Side-chain changes in a minibinder against a Shewanella DUF7674 protein

Our target is a DUF7674 domain-containing protein from Shewanella, possibly just one domain of it: MSNLHRSEFLNEVKKFFPEVTDKFNQQDGLLSFEVDVFVQFTQNQIDSSSLEQTKLALILLDKYYQNGNKALHELIRNAVCEDLNFSDTNNTKRAWAYSFLSAQLKTERNSWLKFMGYSGV

We start from this 91-residue minibinder: MSPELRSLLQRILALPPPQRRQGLRAFREFLRERRRRGGRRAREEAEENEEEFYERVEQARQQQQGGEVPTAEDEQLLREFLARLRALMAA

Co-folded model of the target and the binder:
Amino acid sequence: MSNLHRSEFLNEVKKFFPEVTDKFNQQDGLLSFEVDVFVQFTQNQIDSSSLEQTKLALILLDKYYQNGNKALHELIRNAVCEDLNFSDTNNTKRAWAYSFLSAQLKTERNSWLKFMGYSGV
Amino acid sequence: MSPELRSLLQRILALPPPQRRQGLRAFREFLRERRRRGGRRAREEAEENEEEFYERVEQARQQQQGGEVPTAEDEQLLREFLARLRALMAA
């Protein structure tokens, strides 16, 4: 059974979130920047309290973290750990989105936060 | 990744977690900024550099270091590493 690759990732994300297509097309076919586009899209949904789109986006990130090839696995792990923000501020409530993160990605993120010297989620 | 960048990454990875965090974020942004400025070859090289970056970070994370207390020397080293990154970005 083969791992999922870049084309599957891009096609499935565009299927559920066609609005990211133009930004995907601007990345010169470089997977690292395409993953960054989708992670930033996910953060925008978290920041705007878009529950259904956040849940779907986090499900897709987990799917390709678990079933993607080495490049997808590592890029998504690092982006979920480093680039996503689940912290509340006075202006933005984000903590609700953490519950949609898979148990495996929560574990990765907690290990990453400890490695980076953060306290909290 | 060039030997200079590789050496710099290894030295950043040896810092205690707060300084390591700042250094790793700066290093990643350096690689991404170089990608944005360059043509096709530079962007492909940047992607290869990001792959090595994450491989080395994952290796360091799997080796997990115990809690180190940051010192003033660690903060000075971080400033030196950040200055080297800025110099490497300059044309």
């Amino acid at each position: 059974m083969s791992n999922l690759h870049r084309s599957e990732f891009l096609n499935e994300v565009k299927k559920f979130f066609p609005e990211v297509t133009d930004k995907f097309n601007q990345q010169d076919g470089l997977l690292s920047f395409e993953v960054d586009v989708f992670v930033q899209f996910t953060q925008n949904q978290i920041d705007s309290s878009s529950l259904e789109q956040t849940k779907l986006a986090l499900i897709l990130l987990d799917k390709y973290y678990q079933n993607g090839n080495k490049a997808l696995h590592e890029l998504i792990r690092n982006a979920v750990c480093e680039d996503l923000n689940f912290s509340d501020t006075n202006n933005t409530k984000r903590a609700w989105a953490y519950s949609f993160l898979s148990a495996q990605l929560k574990t990765e993120r907690n290990s990453w936060l400890k490695f980076m010297g953060y306290s909290g989620v | 990744m060039s030997p200079e960048l590789r050496s710099l990454l290894q030295r950043i990875l040896a810092l205690p977690p707060p300084q390591r965090r700042q250094g790793l974020r700066a290093f990643r942004e350096f690689l991404r900024e170089r990608r944005r400025r360059g043509g096709r070859r530079a962007r492909e090289e940047a992607e290869e550099n990001e792959e090595e970056f994450y491989e080395r970070v994952e290796q360091a994370r799997q080796q997990q270091q115990g809690g180190e207390v940051p010192t003033a020397e660690d903060e000075q080293l971080l400033r030196e590493f950040l200055a080297r990154l800025r110099a490497l970005m300059a044309a």

The binder presents its second and third helices to a largely helical site. There the target offers a hydrophobic patch at Trp112, Phe115, Met116 and Tyr118, another at Leu30 and Phe33, and acidic residues including Asp36, Glu82, Asp83 and Glu108. Every structure and binding effect here is computed, not measured. Each candidate makes one change to the parent sequence, our best binder so far, and the change is dropped unless I say we keep it.

We begin with arginine 61 to valine, which is expected to reduce affinity sharply. The binder's Arg61 forms a salt bridge with the target's Glu108, hydrogen bonds to its Ser111 and lies against its Trp112 and Phe115. With valine, no reliable binding arrangement emerges. A short, uncharged side chain probably cannot replace that combination of reach and polarity.

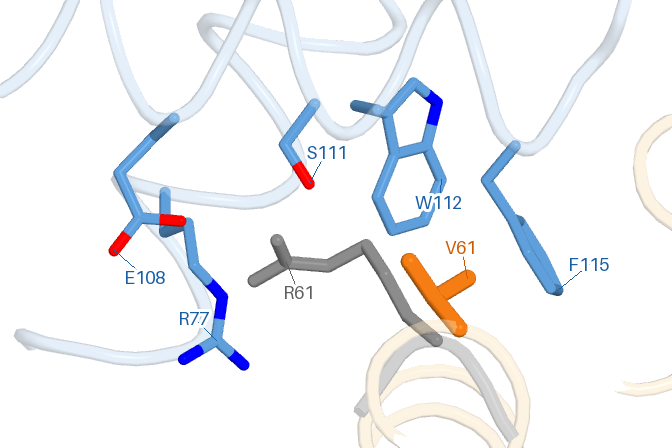
Arginine 61 to valine, overlaid on the parent's pose, with the old side chain gray, the new one orange and target residues, including Glu108 and Trp112, blue. Here and below, any dashes link polar atoms that lie close in one sampled model; the discussion ignores those that don't recur across predictions.

Glutamate 55 to serine is expected to leave affinity about the same. Neither side chain makes a lasting contact with the target, so there seems little to lose.

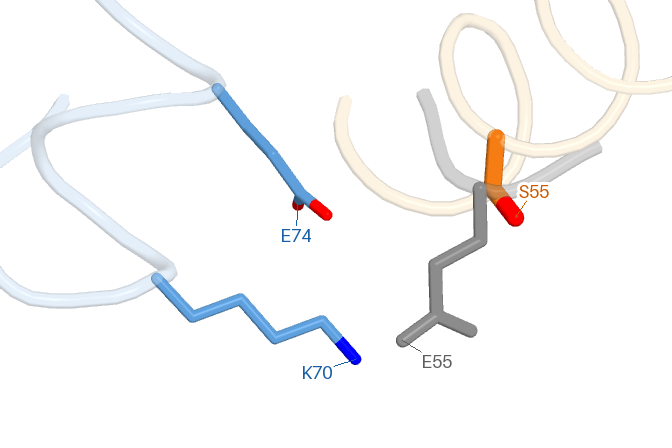
Glutamate 55 to serine, with target Lys70 and Glu74.

With leucine 24 to asparagine, predicted affinity holds steady. Both side chains rest against the target's Met116, and asparagine adds a hydrogen bond to its Glu82. That bond may only repay the cost of putting a polar group beside a hydrophobic patch.

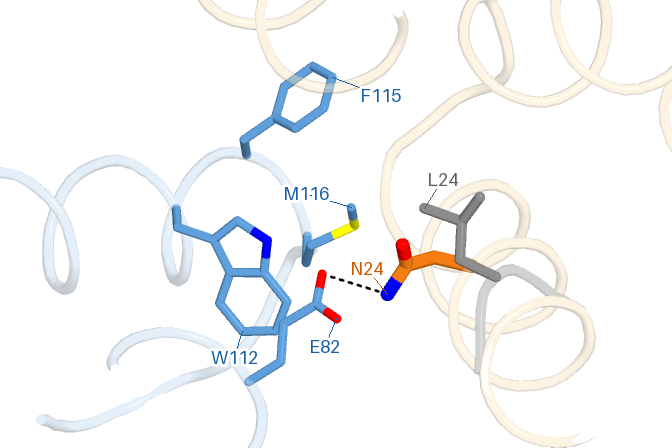
Leucine 24 to asparagine, with target Glu82 and Met116.

Next is arginine 25 to tyrosine, with no appreciable effect expected. Arginine hydrogen bonds to the target's Tyr118, whereas the new ring sits against target Glu82, Met116 and Tyr118. Elsewhere, binder Arg32 loses its salt bridge to target Asp36. The added packing perhaps balances the lost polar contacts.

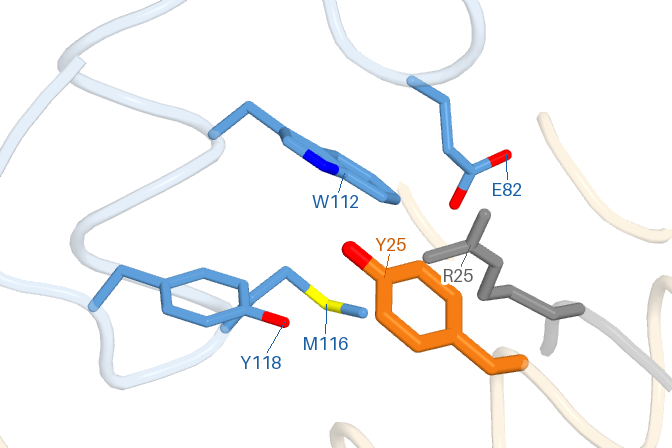
Arginine 25 to tyrosine, with target Glu82, Met116 and Tyr118.

Changing glutamate 47 to alanine makes little predicted difference. Glutamate touches the target's Leu30 and hydrogen bonds to the backbone of its Leu31. Alanine does neither, which suggests these contacts contribute little in this parent.

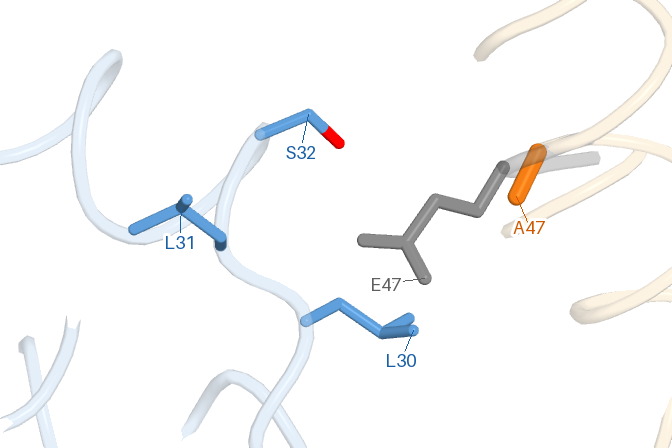
Glutamate 47 to alanine, with target Leu30 and Leu31.

For tyrosine 54 to alanine, we expect essentially unchanged affinity. The ring leans on the target's Asn78, while alanine only grazes that residue and target Glu74. New contacts elsewhere, including a salt bridge from binder Arg35 to target Asp28, may compensate.

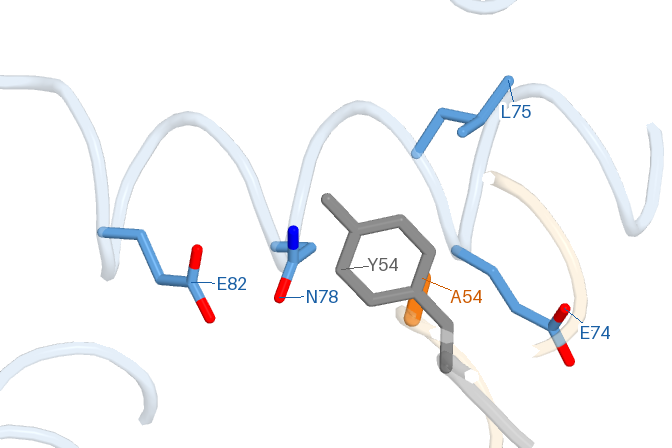
Tyrosine 54 to alanine, with target Glu74 and Asn78.

Arginine 21 to alanine is expected to enhance affinity greatly. Arginine packs against the target's Met116 and Tyr118 and hydrogen bonds to the Met116 backbone. Alanine retains only the packing on Met116, but the binder's Arg25 now bonds to the backbone of target Met116 and Gly117. Removing a bulky side chain plausibly lets the helix settle better against the target. We keep this change, giving a new parent sequence.

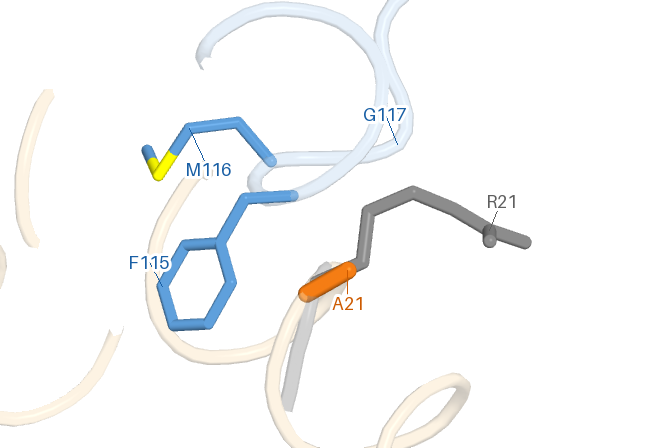
Arginine 21 to alanine, with the old binder overlaid on the new pose beside target Phe115, Met116 and Gly117.

Now take arginine 43 to alanine, which is expected to reduce affinity. In this parent, arginine hydrogen bonds to the target's Gln27 and Gln26 backbone and pairs with its Asp28. Alanine is left touching only target Phe33. Losing that polar network is the likely cost in this pose.

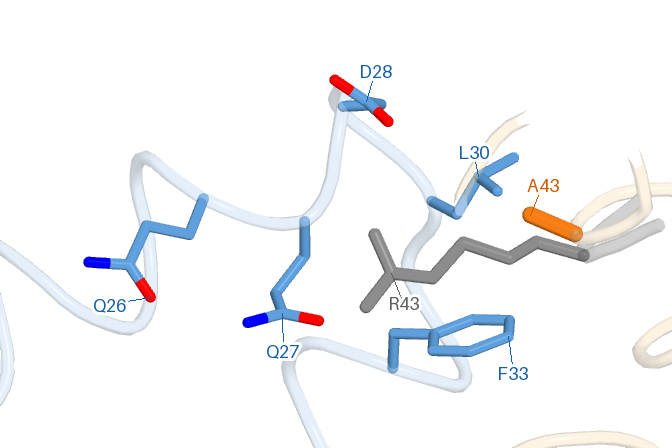
Arginine 43 to alanine, with target Gln26, Gln27, Asp28 and Phe33.

Arginine 28 to glutamate brings a large predicted reduction in affinity. The binder's Arg28 forms salt bridges with the target's Glu82 and Asp83. Glutamate forfeits them and places its negative charge beside Glu82, so attraction presumably turns into repulsion.

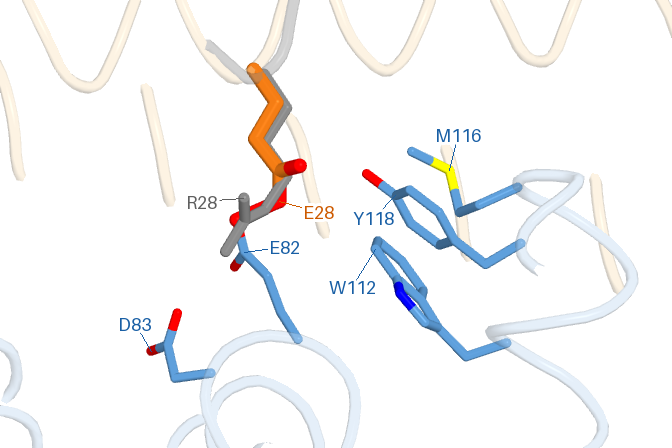
Arginine 28 to glutamate, with target Glu82 and Asp83.

Substituting arginine 25 to lysine is expected to reduce affinity. Arginine here bonds to the backbone of target Met116 and Gly117 and packs against Met116 and Tyr118. Lysine holds on to Tyr118 alone. Charge is evidently insufficient, and arginine's broad, flat tip may be what suits this spot.

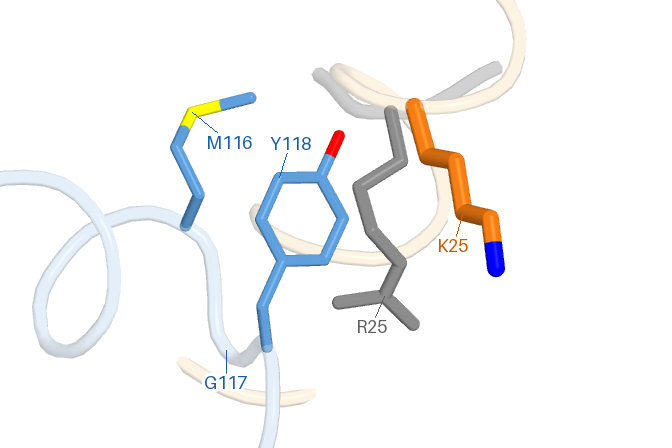
Arginine 25 to lysine, with target Met116, Gly117 and Tyr118.

With tyrosine 54 to asparagine, we expect affinity to be greatly reduced. In this parent, the ring spans the target's Asn78, Glu82 and Trp112 and hydrogen bonds to Glu82. Asparagine packs against and bonds to Asn78 only, and binder Arg28 loses its salt bridge to target Asp83. Alanine was tolerated earlier, so the ring may matter more now that it contacts more of the target.

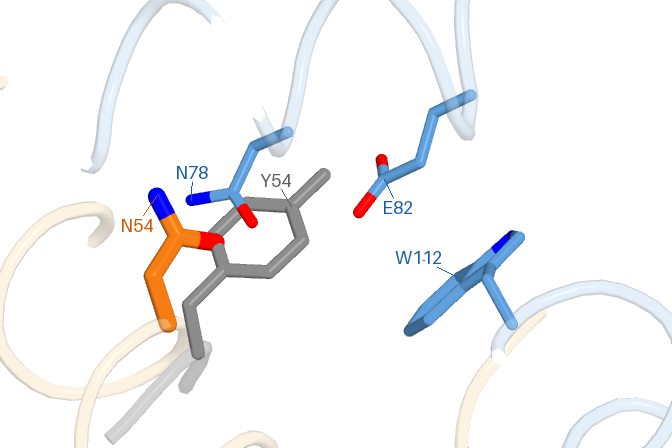
Tyrosine 54 to asparagine, with target Asn78, Glu82 and Trp112.

Arginine 25 to alanine is expected to reduce affinity. Alanine makes no lasting target contact, giving up the backbone bonds and the packing on target Met116 and Tyr118. Together with lysine, and tyrosine in the earlier parent, this suggests a preference for a large, flat group.

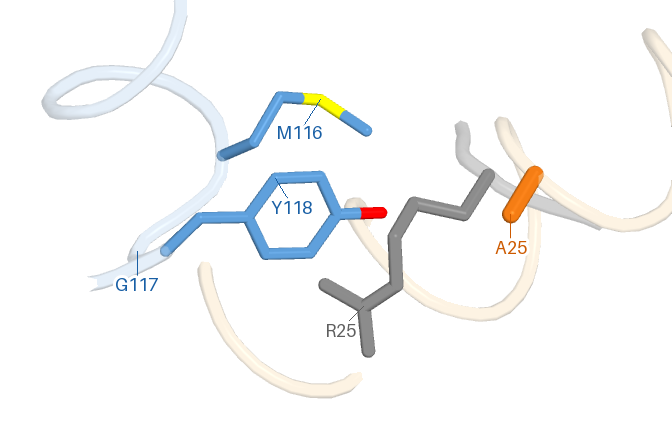
Arginine 25 to alanine, with target Met116, Gly117 and Tyr118.

For glutamate 47 to asparagine, the prediction is reduced affinity. Glutamate now lies against the target's Leu30, Ser32 and Phe33 and bonds to both the backbone and side chain of Ser32. The shorter asparagine retains just a hydrogen bond to Ser32. The position seems more engaged than when alanine was tolerated, which could explain the difference.

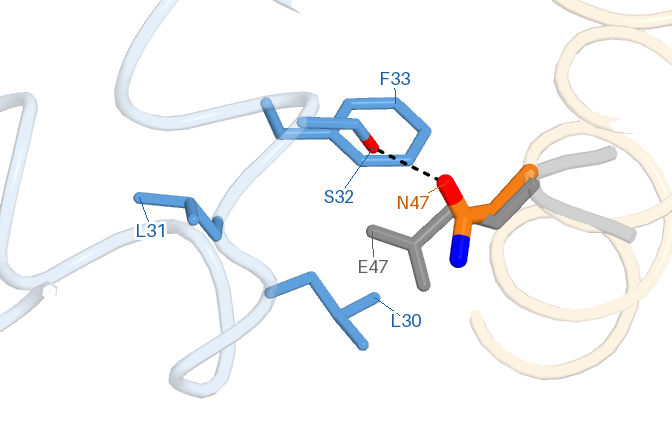
Glutamate 47 to asparagine, with target Leu30, Ser32 and Phe33.

Arginine 40 to lysine should leave predicted affinity much as it is. Either side chain rests against the target's Asp28, and both are long and positive, so they appear interchangeable here.

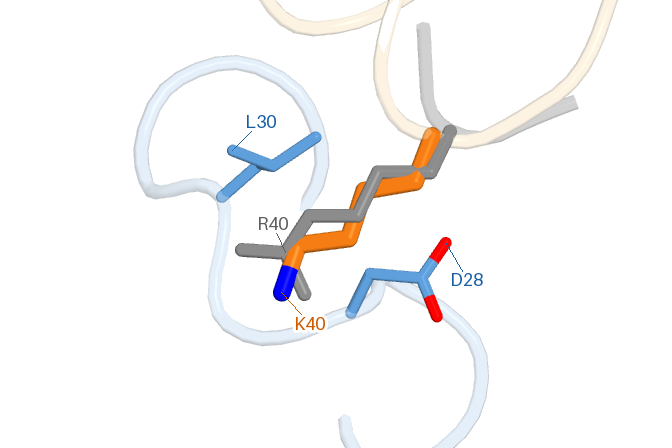
Arginine 40 to lysine, with target Asp28 and Leu30.

The change of arginine 35 to leucine is expected to enhance affinity. Arginine bonds to the target's Ser32, pairs with its Asp36 and touches its Phe33. Leucine gives up the polar contacts and nestles against target Leu30 and Phe33, probably a better match for those hydrophobic side chains.

The binder also shifts, so the gain may not be purely local. Its Pro17 reaches target Met116 and its Ala21 reaches target Tyr118, while its Arg25 loses the backbone bonds. We keep this change, and the candidate becomes the parent sequence.

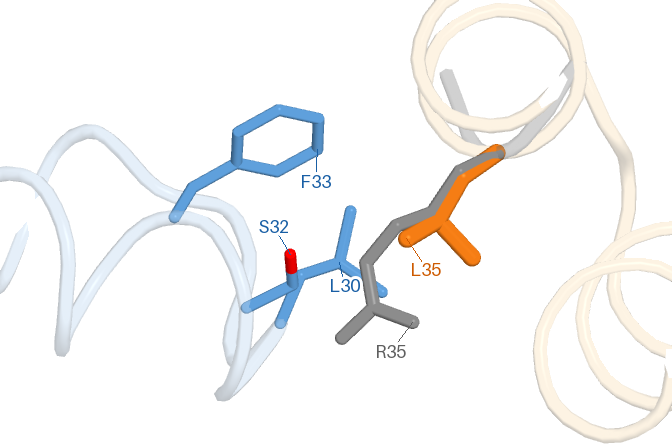
Arginine 35 to leucine, with the old binder overlaid on the new pose beside target Leu30, Ser32 and Phe33.

From arginine 43 to serine, we expect no real change in affinity. In the shifted pose, arginine merely touches the target's Leu30, and serine makes no steady contact. The polar network that alanine disrupted is already gone, which likely explains the tolerance.

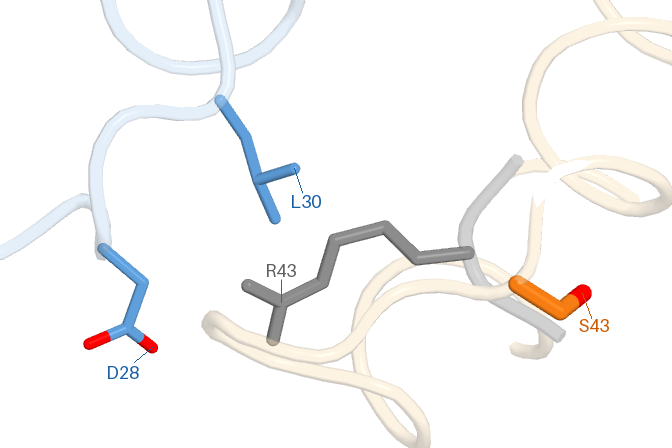
Arginine 43 to serine, with target Asp28 and Leu30.

Leucine 35 to alanine is expected to reduce affinity. Leucine covers the target's Leu30 and Phe33, while alanine scarcely reaches Phe33. This suggests that leucine's own hydrophobic bulk contributes, beyond simply removing the arginine.

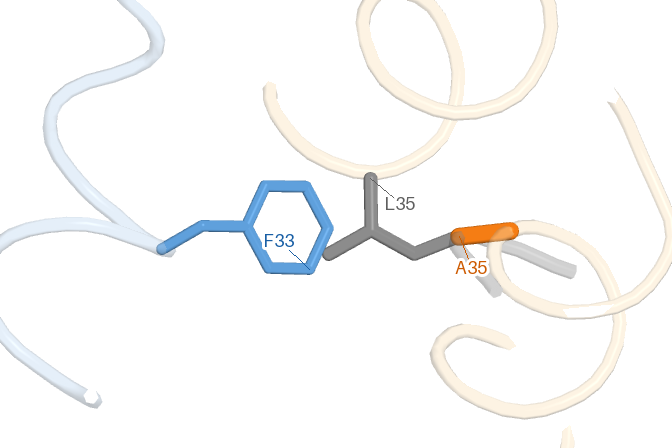
Leucine 35 to alanine, with the old binder overlaid on the new pose beside target Phe33.

With tyrosine 54 to phenylalanine, the expected affinity stays level. Both rings lie against the target's Glu74, Leu75 and Asn78. Tyrosine makes no hydrogen bond to the target in this pose, so its hydroxyl appears dispensable.

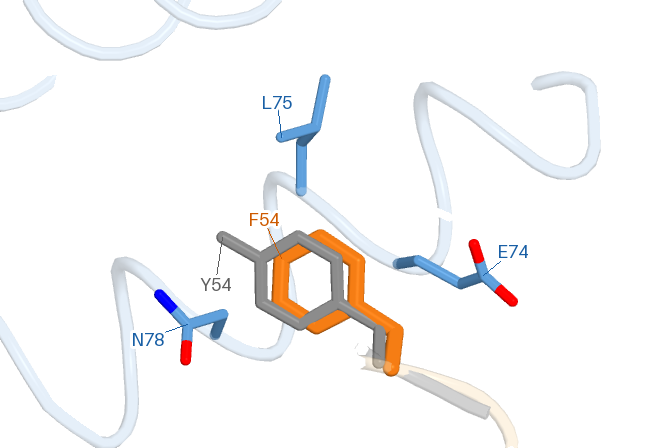
Tyrosine 54 to phenylalanine, with target Glu74, Leu75 and Asn78.

Arginine 32 to glutamate is expected to reduce affinity substantially. The binder's Arg32 hydrogen bonds to target Ser32, packs against Phe33 and forms a salt bridge with Asp36. Glutamate preserves only the packing and brings a like charge close to Asp36, where repulsion probably adds to the loss.

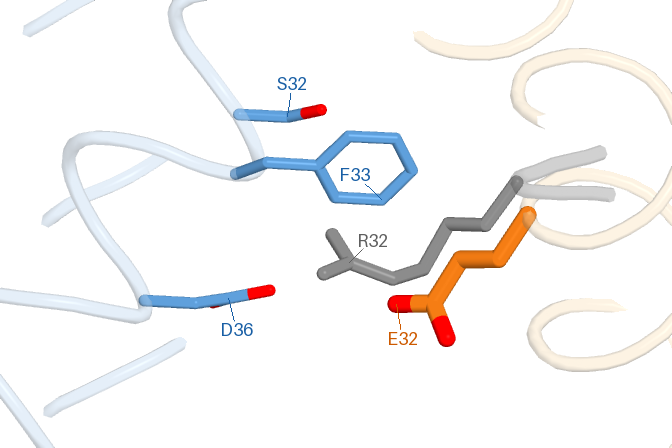
Arginine 32 to glutamate, with target Ser32, Phe33 and Asp36.

The best design overall carries arginine 21 to alanine and arginine 35 to leucine. Its interface is confidently modelled, and its expected affinity is far above that of the starting binder: MSPELRSLLQRILALPPPQRAQGLRAFREFLRERLRRGGRRAREEAEENEEEFYERVEQARQQQQGGEVPTAEDEQLLREFLARLRALMAA

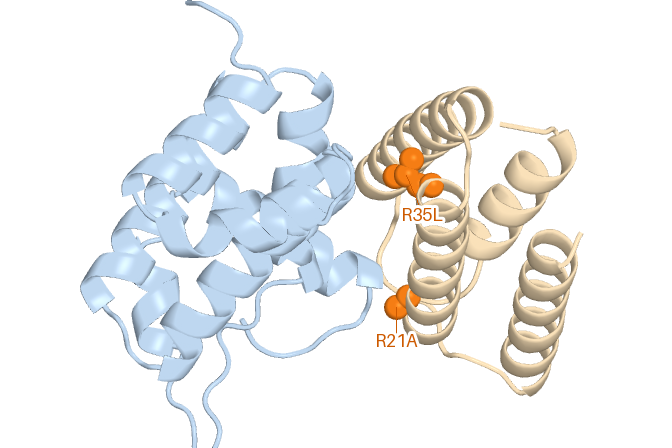
The whole final complex, with the target pale blue, the binder pale orange and side chains that differ from the start as orange spheres.

So what does this target want? The predictions favor arginine at binder positions 28, 32 and 61, facing the target's Asp83, Asp36 and Glu108, with Arg61 also lying across target Trp112 and Phe115. They favor a small residue at binder position 21, against target Met116 and Tyr118, and a hydrophobic one of leucine's size at 35, against target Leu30 and Phe33.

Other preferences seem to depend on the pose. An aromatic ring at binder position 54 and a large, flat side chain at 25 are the safer choices, while Arg43 and Glu47 appear to matter when they are well engaged. Binder positions 24, 40 and 55 tolerate the one replacement tried at each.

The predictions argue against negative charge at 28 or 32, valine at 61, asparagine at 54 and trimming 35 to alanine. They also caution against assuming that every arginine helps, since both retained changes trade an arginine's polar contacts for a nonpolar side chain that appears to fit better.